# Minibinder changes at a tryptophan site on a LysM domain-containing protein

A helical tryptophan, with an arginine one turn away, marks the site studied on this LysM domain-containing protein from Gammaproteobacteria. All structures and binding effects here were estimated by computation and would need to be confirmed experimentally.

Target: MQNSNTSQQKISHIVKSGDTLWDIARKYKISTKQLAKWNGMAPGDMLHPGKTLVVWQESGVTSGVTKKLTYTVRNGDSLSLIASKFNVKVSDIGKWNSLNTKRYLQPGQKLKLYVDVTRLNASS

Starting minibinder (77 residues): SYEESLREIRRLIRRARREPDDERLLKELMMKMYQAFGDADEVEEAEGYVFKYVEEGRDRRNLRRALNILQRKVDRQ

Co-folded model of the target and the binder:
């Protein structure tokens, strides 16, 4: 099922030996009832290894969800300040943007950030 | 049978109160609850508190809430 105008992402999860709907629901922070519903199952149903389950996750609401942001460097910014502002690692900013983490940033430079929106700090 | 399932669930609830750190026990309890009661709202609500307990610092208040919800559901049968 495709959502055309929301922040939801479709994940295909392949059932491993020993998994239950409960294990998978816990992993993705959804209810077992909801997971079962998406997959035409009852919440108490047994899973067979190799089955593919559909998981729908809403980005940026209440669970650990990574969103892509484009941040424009401001005068006085550093990688350390930006990393602290968005609660990410300096090394990750470098990886995402193919930067040497020792380089100075230029005002107006655009950076890709992949941010867990449930862990953002207001201390900018 | 249904009555056997209810007896097992009551046993699992008692064990979960004694052994709150046994996640396999909590998983078994929740699976049995869903098998016995299907998609009942109370089971889903209790599951939310169990997930909070195991994922968010093992605050016993969340586990107690979950187990009380499940106990009341079973007792109404």
């Amino acid at each position: 099922m495709q959502n055309s105008n929301t922040s939801q992402q479709k994940i295909s999860h392949i059932v491993k030996s020993g998994d239950t709907l409960w294990d998978i629901a816990r992993k993705y922070k959804i209810s077992t009832k909801q997971l079962a519903k998406w997959n035409g199952m009852a919440p108490g149903d047994m899973l067979h290894p190799g089955k593919t389950l559909v998981v729908w996750q809403e980005s940026g609401v209440t669970s650990g969800v990574t969103k892509k942001l484009t941040y424009t460097v401001r005068n006085g910014d550093s990688l350390s300040l930006i990393a602290s502002k968005f609660n990410v690692k300096v090394s990750d900013i470098g990886k995402w943007n193919s930067l040497n983490t020792k380089r100075y940033l230029q005002p107006g430079q655009k950076l890709k950030l992949y941010v867990d929106v449930t862990r953002l700090n207001a201390s900018s | 049978s249904y009555e056997e399932s209810l007896r097992e669930i009551r046993r699992l609830i008692r064990r979960a109160r004694r052994e709150p750190d046994d996640e396999r026990l909590l998983k078994e309890l929740m699976m049995k609850m869903y098998q016995a009661f299907g998609d009942a709202d109370e089971v889903e609500e209790a599951e939310g508190y169990v997930f909070k307990y195991v994922e968010e610092g093992r605050d016993r208040r969340n586990l107690r809430r979950a187990l009380n919800i499940l106990q009341r559901k079973v007792d109404r049968q």

The binder's second and third helices faced target W22, R26 and the S31–K33 stretch. At each step, a script changed the template, meaning the best binder so far, and the variant was compared with it.

## 1. Q35E/F51Y

Q35E/F51Y gave a predicted loss. Binder Q35, in helix 2, had rested against target G44, and F51, in helix 3, against target W22, A25 and R26. The variant could not be placed reliably on the target, so the effects of the added charge and hydroxyl remained unclear. Neither change was kept.

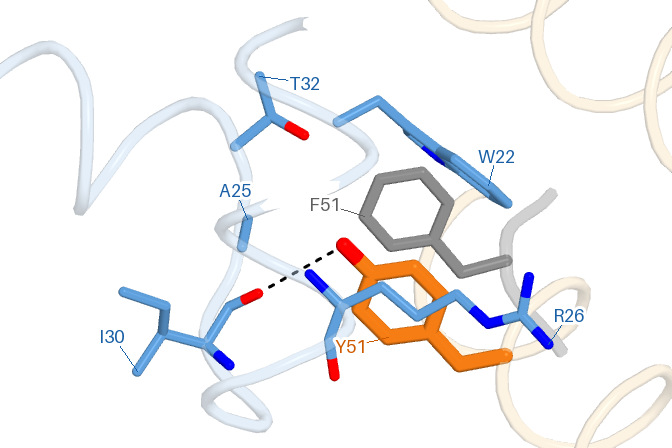
F51Y near target W22, A25 and R26, with the old side chain in gray, the new one in orange and target residues in blue. Throughout, dashed lines are the polar contacts of just the one model drawn; the text goes by what most predictions agree on, which may be fewer bonds.

## 2. V54L

V54L, in helix 3, was predicted to stabilize the complex. Valine had touched only target R26, whereas leucine also reached W22, probably burying more of its nonpolar ring. This variant became the template.

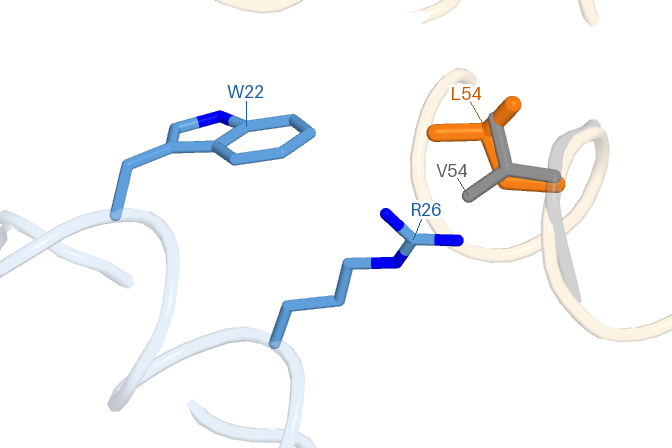
V54L beside target W22 and R26.

## 3. E55D

A predicted gain came from E55D, also in helix 3. Both acids lay against target R26 and formed a salt bridge with it, so the contacts did not explain the difference. The shorter aspartate may have sacrificed less flexibility in pairing. D55 was carried forward.

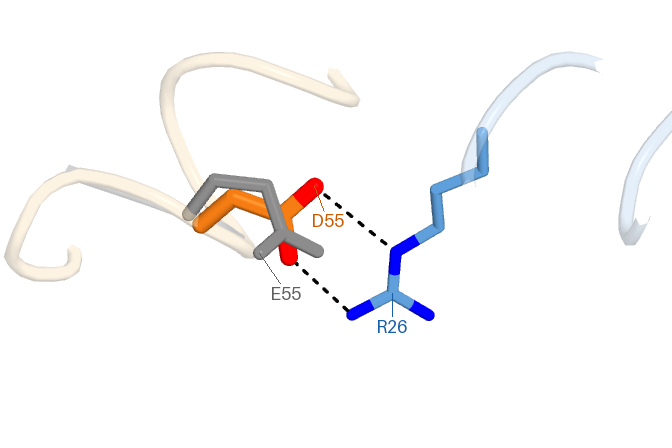
E55D beside target R26, with the old binder laid onto the new pose.

## 4. D59K

D59K left predicted binding essentially unchanged. Neither side chain at this binder loop position engaged the target steadily, which probably explained the indifference to charge reversal. The template kept D59.

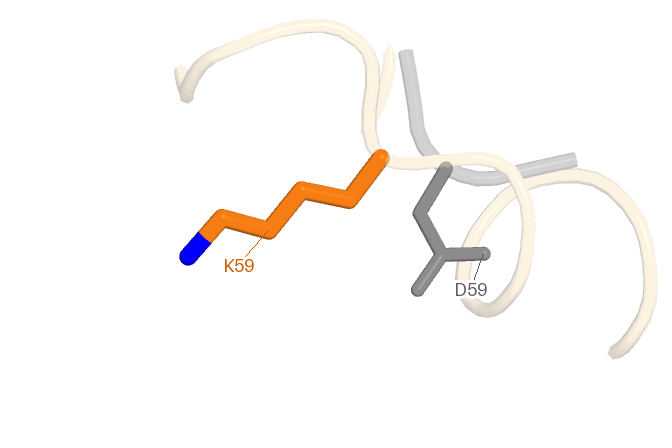
D59K, with no target residue close enough to draw.

## 5. K27M/Y49S

K27M/Y49S was predicted to destabilize the complex strongly. From helix 2, binder K27 had lain across target T20 and W22 and formed a salt bridge with D23. Uncharged methionine retained only the W22 contact. Position 49 had no lasting target contact in either form, making the lost lysine the likelier cause, although removing tyrosine could have weakened the binder's fold. Both changes were dropped.

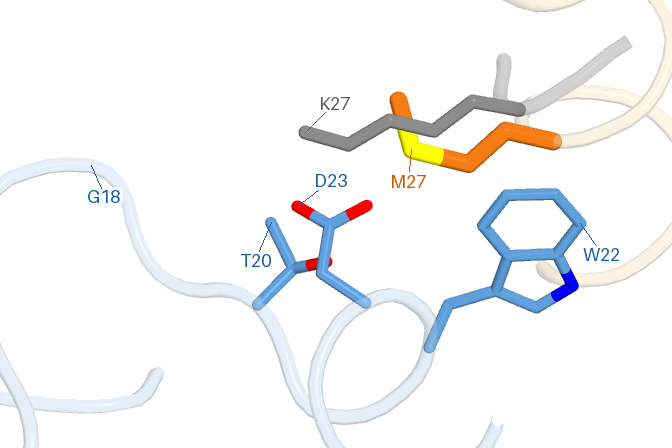
K27M near target T20, W22 and D23.

## 6. Q35R

With Q35R, predicted binding stayed about level. Glutamine and arginine both only grazed target G44, leaving the new charge without a partner. Binder M31 gained contact with target W22, to no evident benefit. Q35 remained.

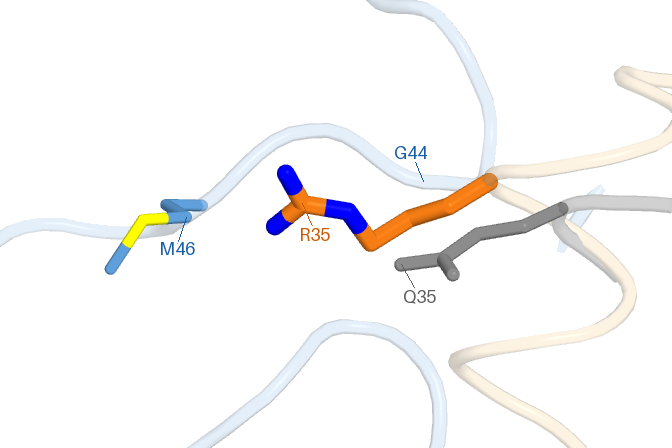
Q35R near target G44 and M46.

## 7. D55M

D55M produced a large predicted loss. Methionine still lay against target R26 and also reached K29, while binder M31 met target W22, but the salt bridge from position 55 was gone. Nonpolar contact apparently could not replace charge pairing beside these basic residues. The template retained D55.

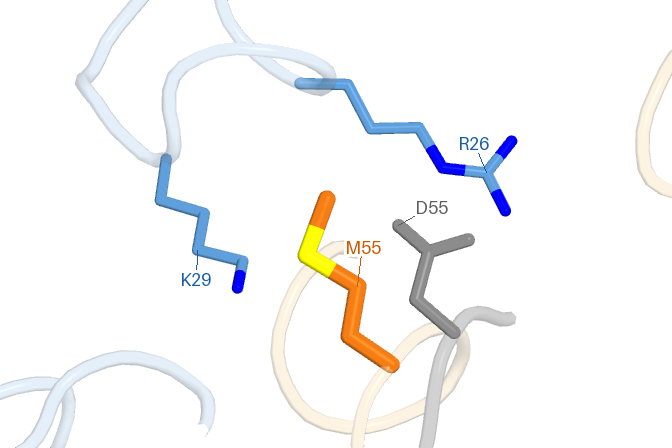
D55M beside target R26 and K29.

## 8. D39G/E42A

Together, D39G/E42A gave a predicted gain. In the loop before helix 3, glycine preserved the backbone hydrogen bond to target K33 while giving up aspartate's packing against K33 and P43. Position 42, in helix 3, stayed clear of the target. Glycine may have eased the turn, or alanine favored the helix, but neither was tested alone. Both entered the template.

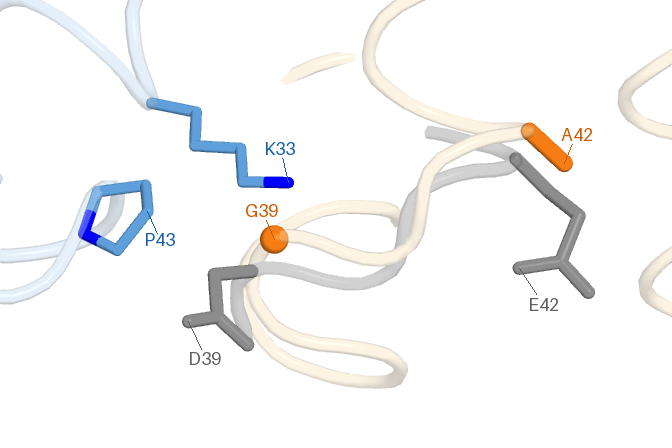
D39G/E42A with target K33 and P43.

## 9. Y34A/F51W

Y34A/F51W was predicted to destabilize the complex. In helix 2, alanine kept the tyrosine's contact with target P43 but lost T32. Tryptophan retained the phenylalanine's partners and added target I30, and binder Q35 and V50 picked up target G44 and W22, respectively. However, binder D41 lost its salt bridge to target K33, and the packing of binder E44 and E47 diminished. Either the smaller or the bulkier side chain could have disturbed the fit, and neither was adopted.

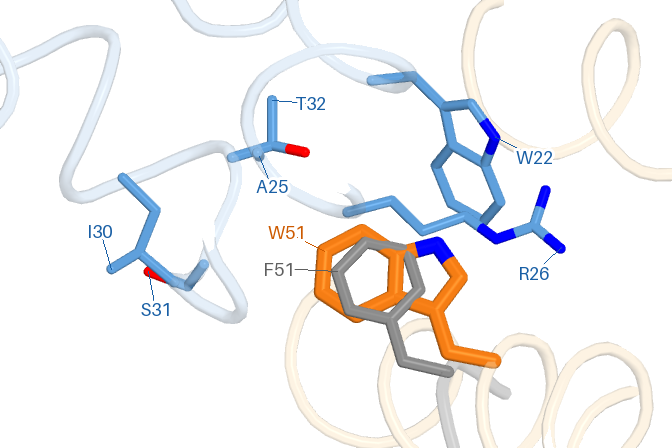
F51W near target W22, A25, R26 and I30.

## 10. F51Y/D55L

A large predicted loss followed F51Y/D55L. Tyrosine hydrogen-bonded to the target backbone at R26 and I30 but no longer touched A25. Leucine left target R26 for K29 and could form no salt bridge. A new hydrogen bond from binder E47 to target W22 did not compensate. Step 7 suggested that losing the acid could account for the result, although tyrosine may have contributed. The pair was discarded.

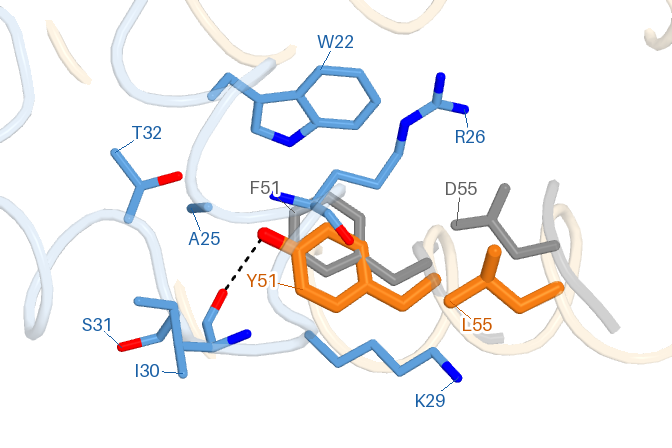
F51Y/D55L near target W22, R26, K29 and I30.

## 11. L54D

L54D was predicted to destabilize the complex severely. Aspartate exchanged leucine's packing on target W22 and R26 for a salt bridge with R26. The binder shifted, gaining contacts through its L26 and K27, while its G39, D41 and E44 lost their bonds to target K33. Together with step 2, this suggested that position 54 needed nonpolar bulk more than charge. L54 stayed.

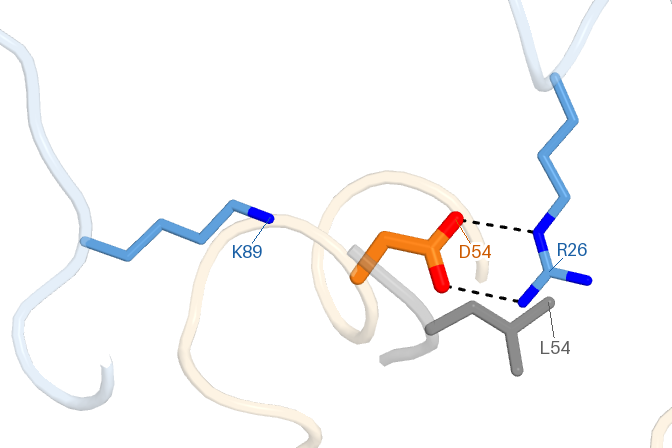
L54D with target R26 and K89, the old binder laid onto the new pose.

## 12. E3R

E3R made no appreciable predicted difference. This helix 1 position had no persistent target contact with either charge, and the template was left alone.

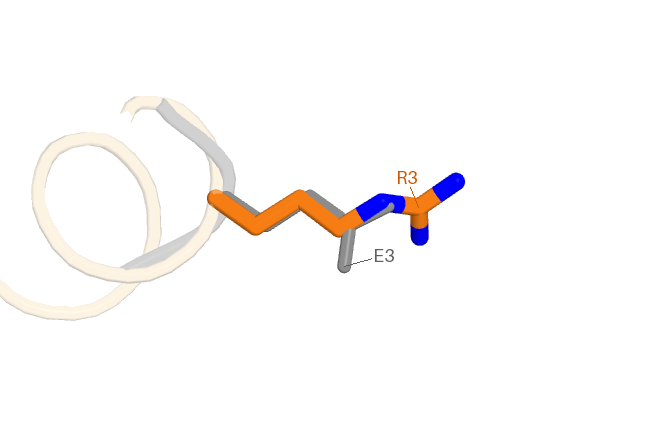
E3R, the old binder laid onto the new pose, with no target residue close enough to draw.

## 13. G39D/E44W

For G39D/E44W, the predicted loss was large. The restored aspartate kept the backbone hydrogen bond to target K33 and again packed against it. In helix 3, tryptophan still touched K33 but lost glutamate's salt bridge to it and hydrogen bond to target S31, and the pose moved. Because earlier templates had accommodated D39, the bulky ring at this polar patch was the likelier cause. Neither change was retained.

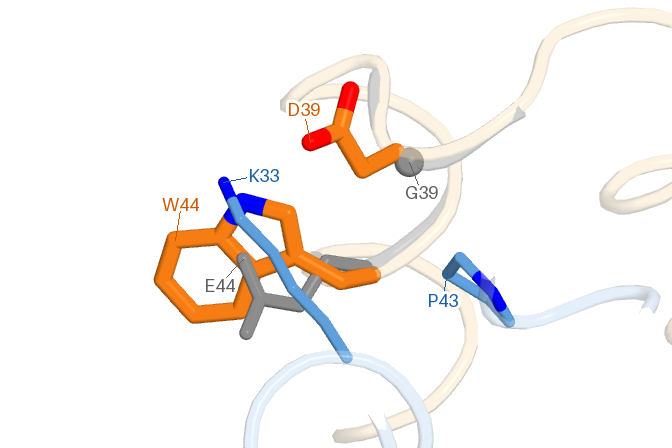
G39D/E44W near target K33 and P43, with the old binder laid onto the new pose.

## 14. E56K

Predicted binding was much the same with E56K. Although next to binder D55, this loop position formed no stable target contact as either an acid or a base. E56 was kept.

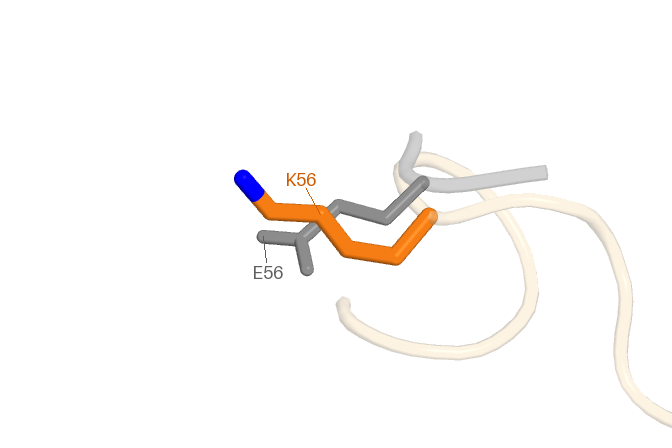
E56K, with no target residue close enough to draw.

## 15. E47Q

E47Q, in helix 3, brought a large predicted loss. Glutamate had nestled against target S31 and T32, hydrogen-bonding to both the backbone and side chain of T32. Glutamine touched target W22 instead and lost the backbone bond. Binder D41 and E44 also lost their salt bridges to target K33, and new packing from helix 2 did not make up for this. The carboxylate, with both oxygens able to accept hydrogen bonds, probably anchored this region. The template kept E47.

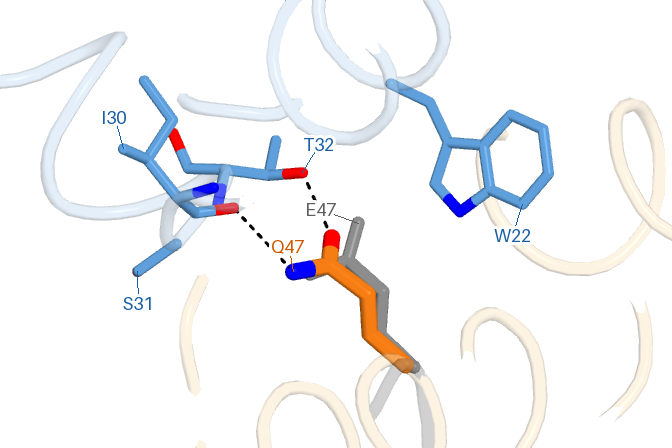
E47Q near target W22, S31 and T32, with the old binder laid onto the new pose.

## 16. Y34F/D55E

Y34F/D55E resulted in a predicted loss. Phenylalanine preserved the contacts with target T32 and P43, but glutamate now paired with target K29 rather than R26. Binder K27 and M31 gained contacts, while D41 lost its salt bridge to target K33 and E44 lost packing. The result agreed with the preference for aspartate in step 3, though a cost from removing the tyrosine hydroxyl could not be excluded. Both changes were set aside.

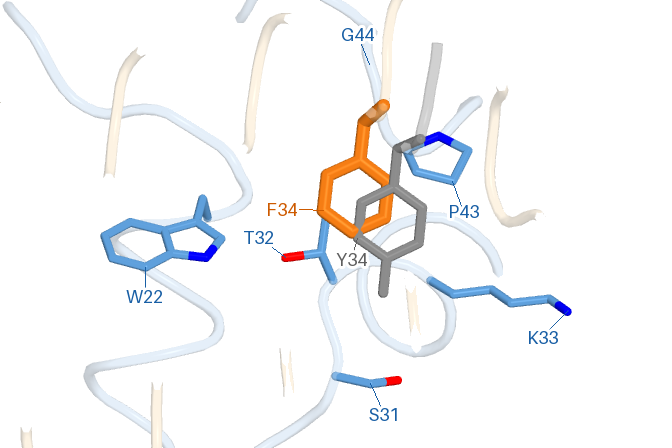
Y34F near target T32 and P43.

## Final design and target preferences

The best design carried D39G/E42A/V54L/E55D, with a confidently modelled interface and a large predicted gain over the start.

Final sequence: SYEESLREIRRLIRRARREPDDERLLKELMMKMYQAFGGADAVEEAEGYVFKYLDEGRDRRNLRRALNILQRKVDRQ

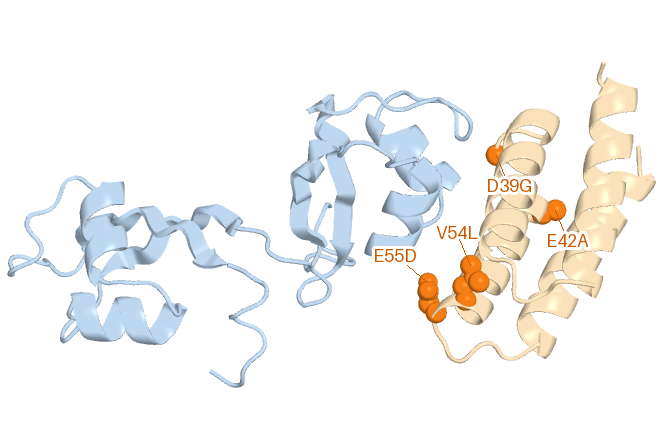
The final complex, with the target in pale blue, the binder in pale orange and side chains that differ from the start as orange spheres.

The predictions favored nonpolar packing around target W22 and R26, supplied by binder M30, F51 and L54, with leucine preferred to valine or aspartate at 54. Charged partners surrounded this patch: binder E23 and D55 for target R26, and binder K27 for target D23. At 55, the short acid fared best.

Along target S31–K33, the predictions favored a carboxylate at binder 47 for T32, acids at 41 and 44 for K33, and a backbone hydrogen bond from 39, where glycine sufficed. Binder Y34 covered target T32 and P43, although changes at 34, like those at 27, 39, 44 and 51, were tested only in pairs.

The changes to avoid, by these predictions, were those that removed the charge at 47 or 55, and probably at 27 or 44, or put an acid at 54. Extra contacts elsewhere did not offset those losses, and charge reversals away from the interface made little difference.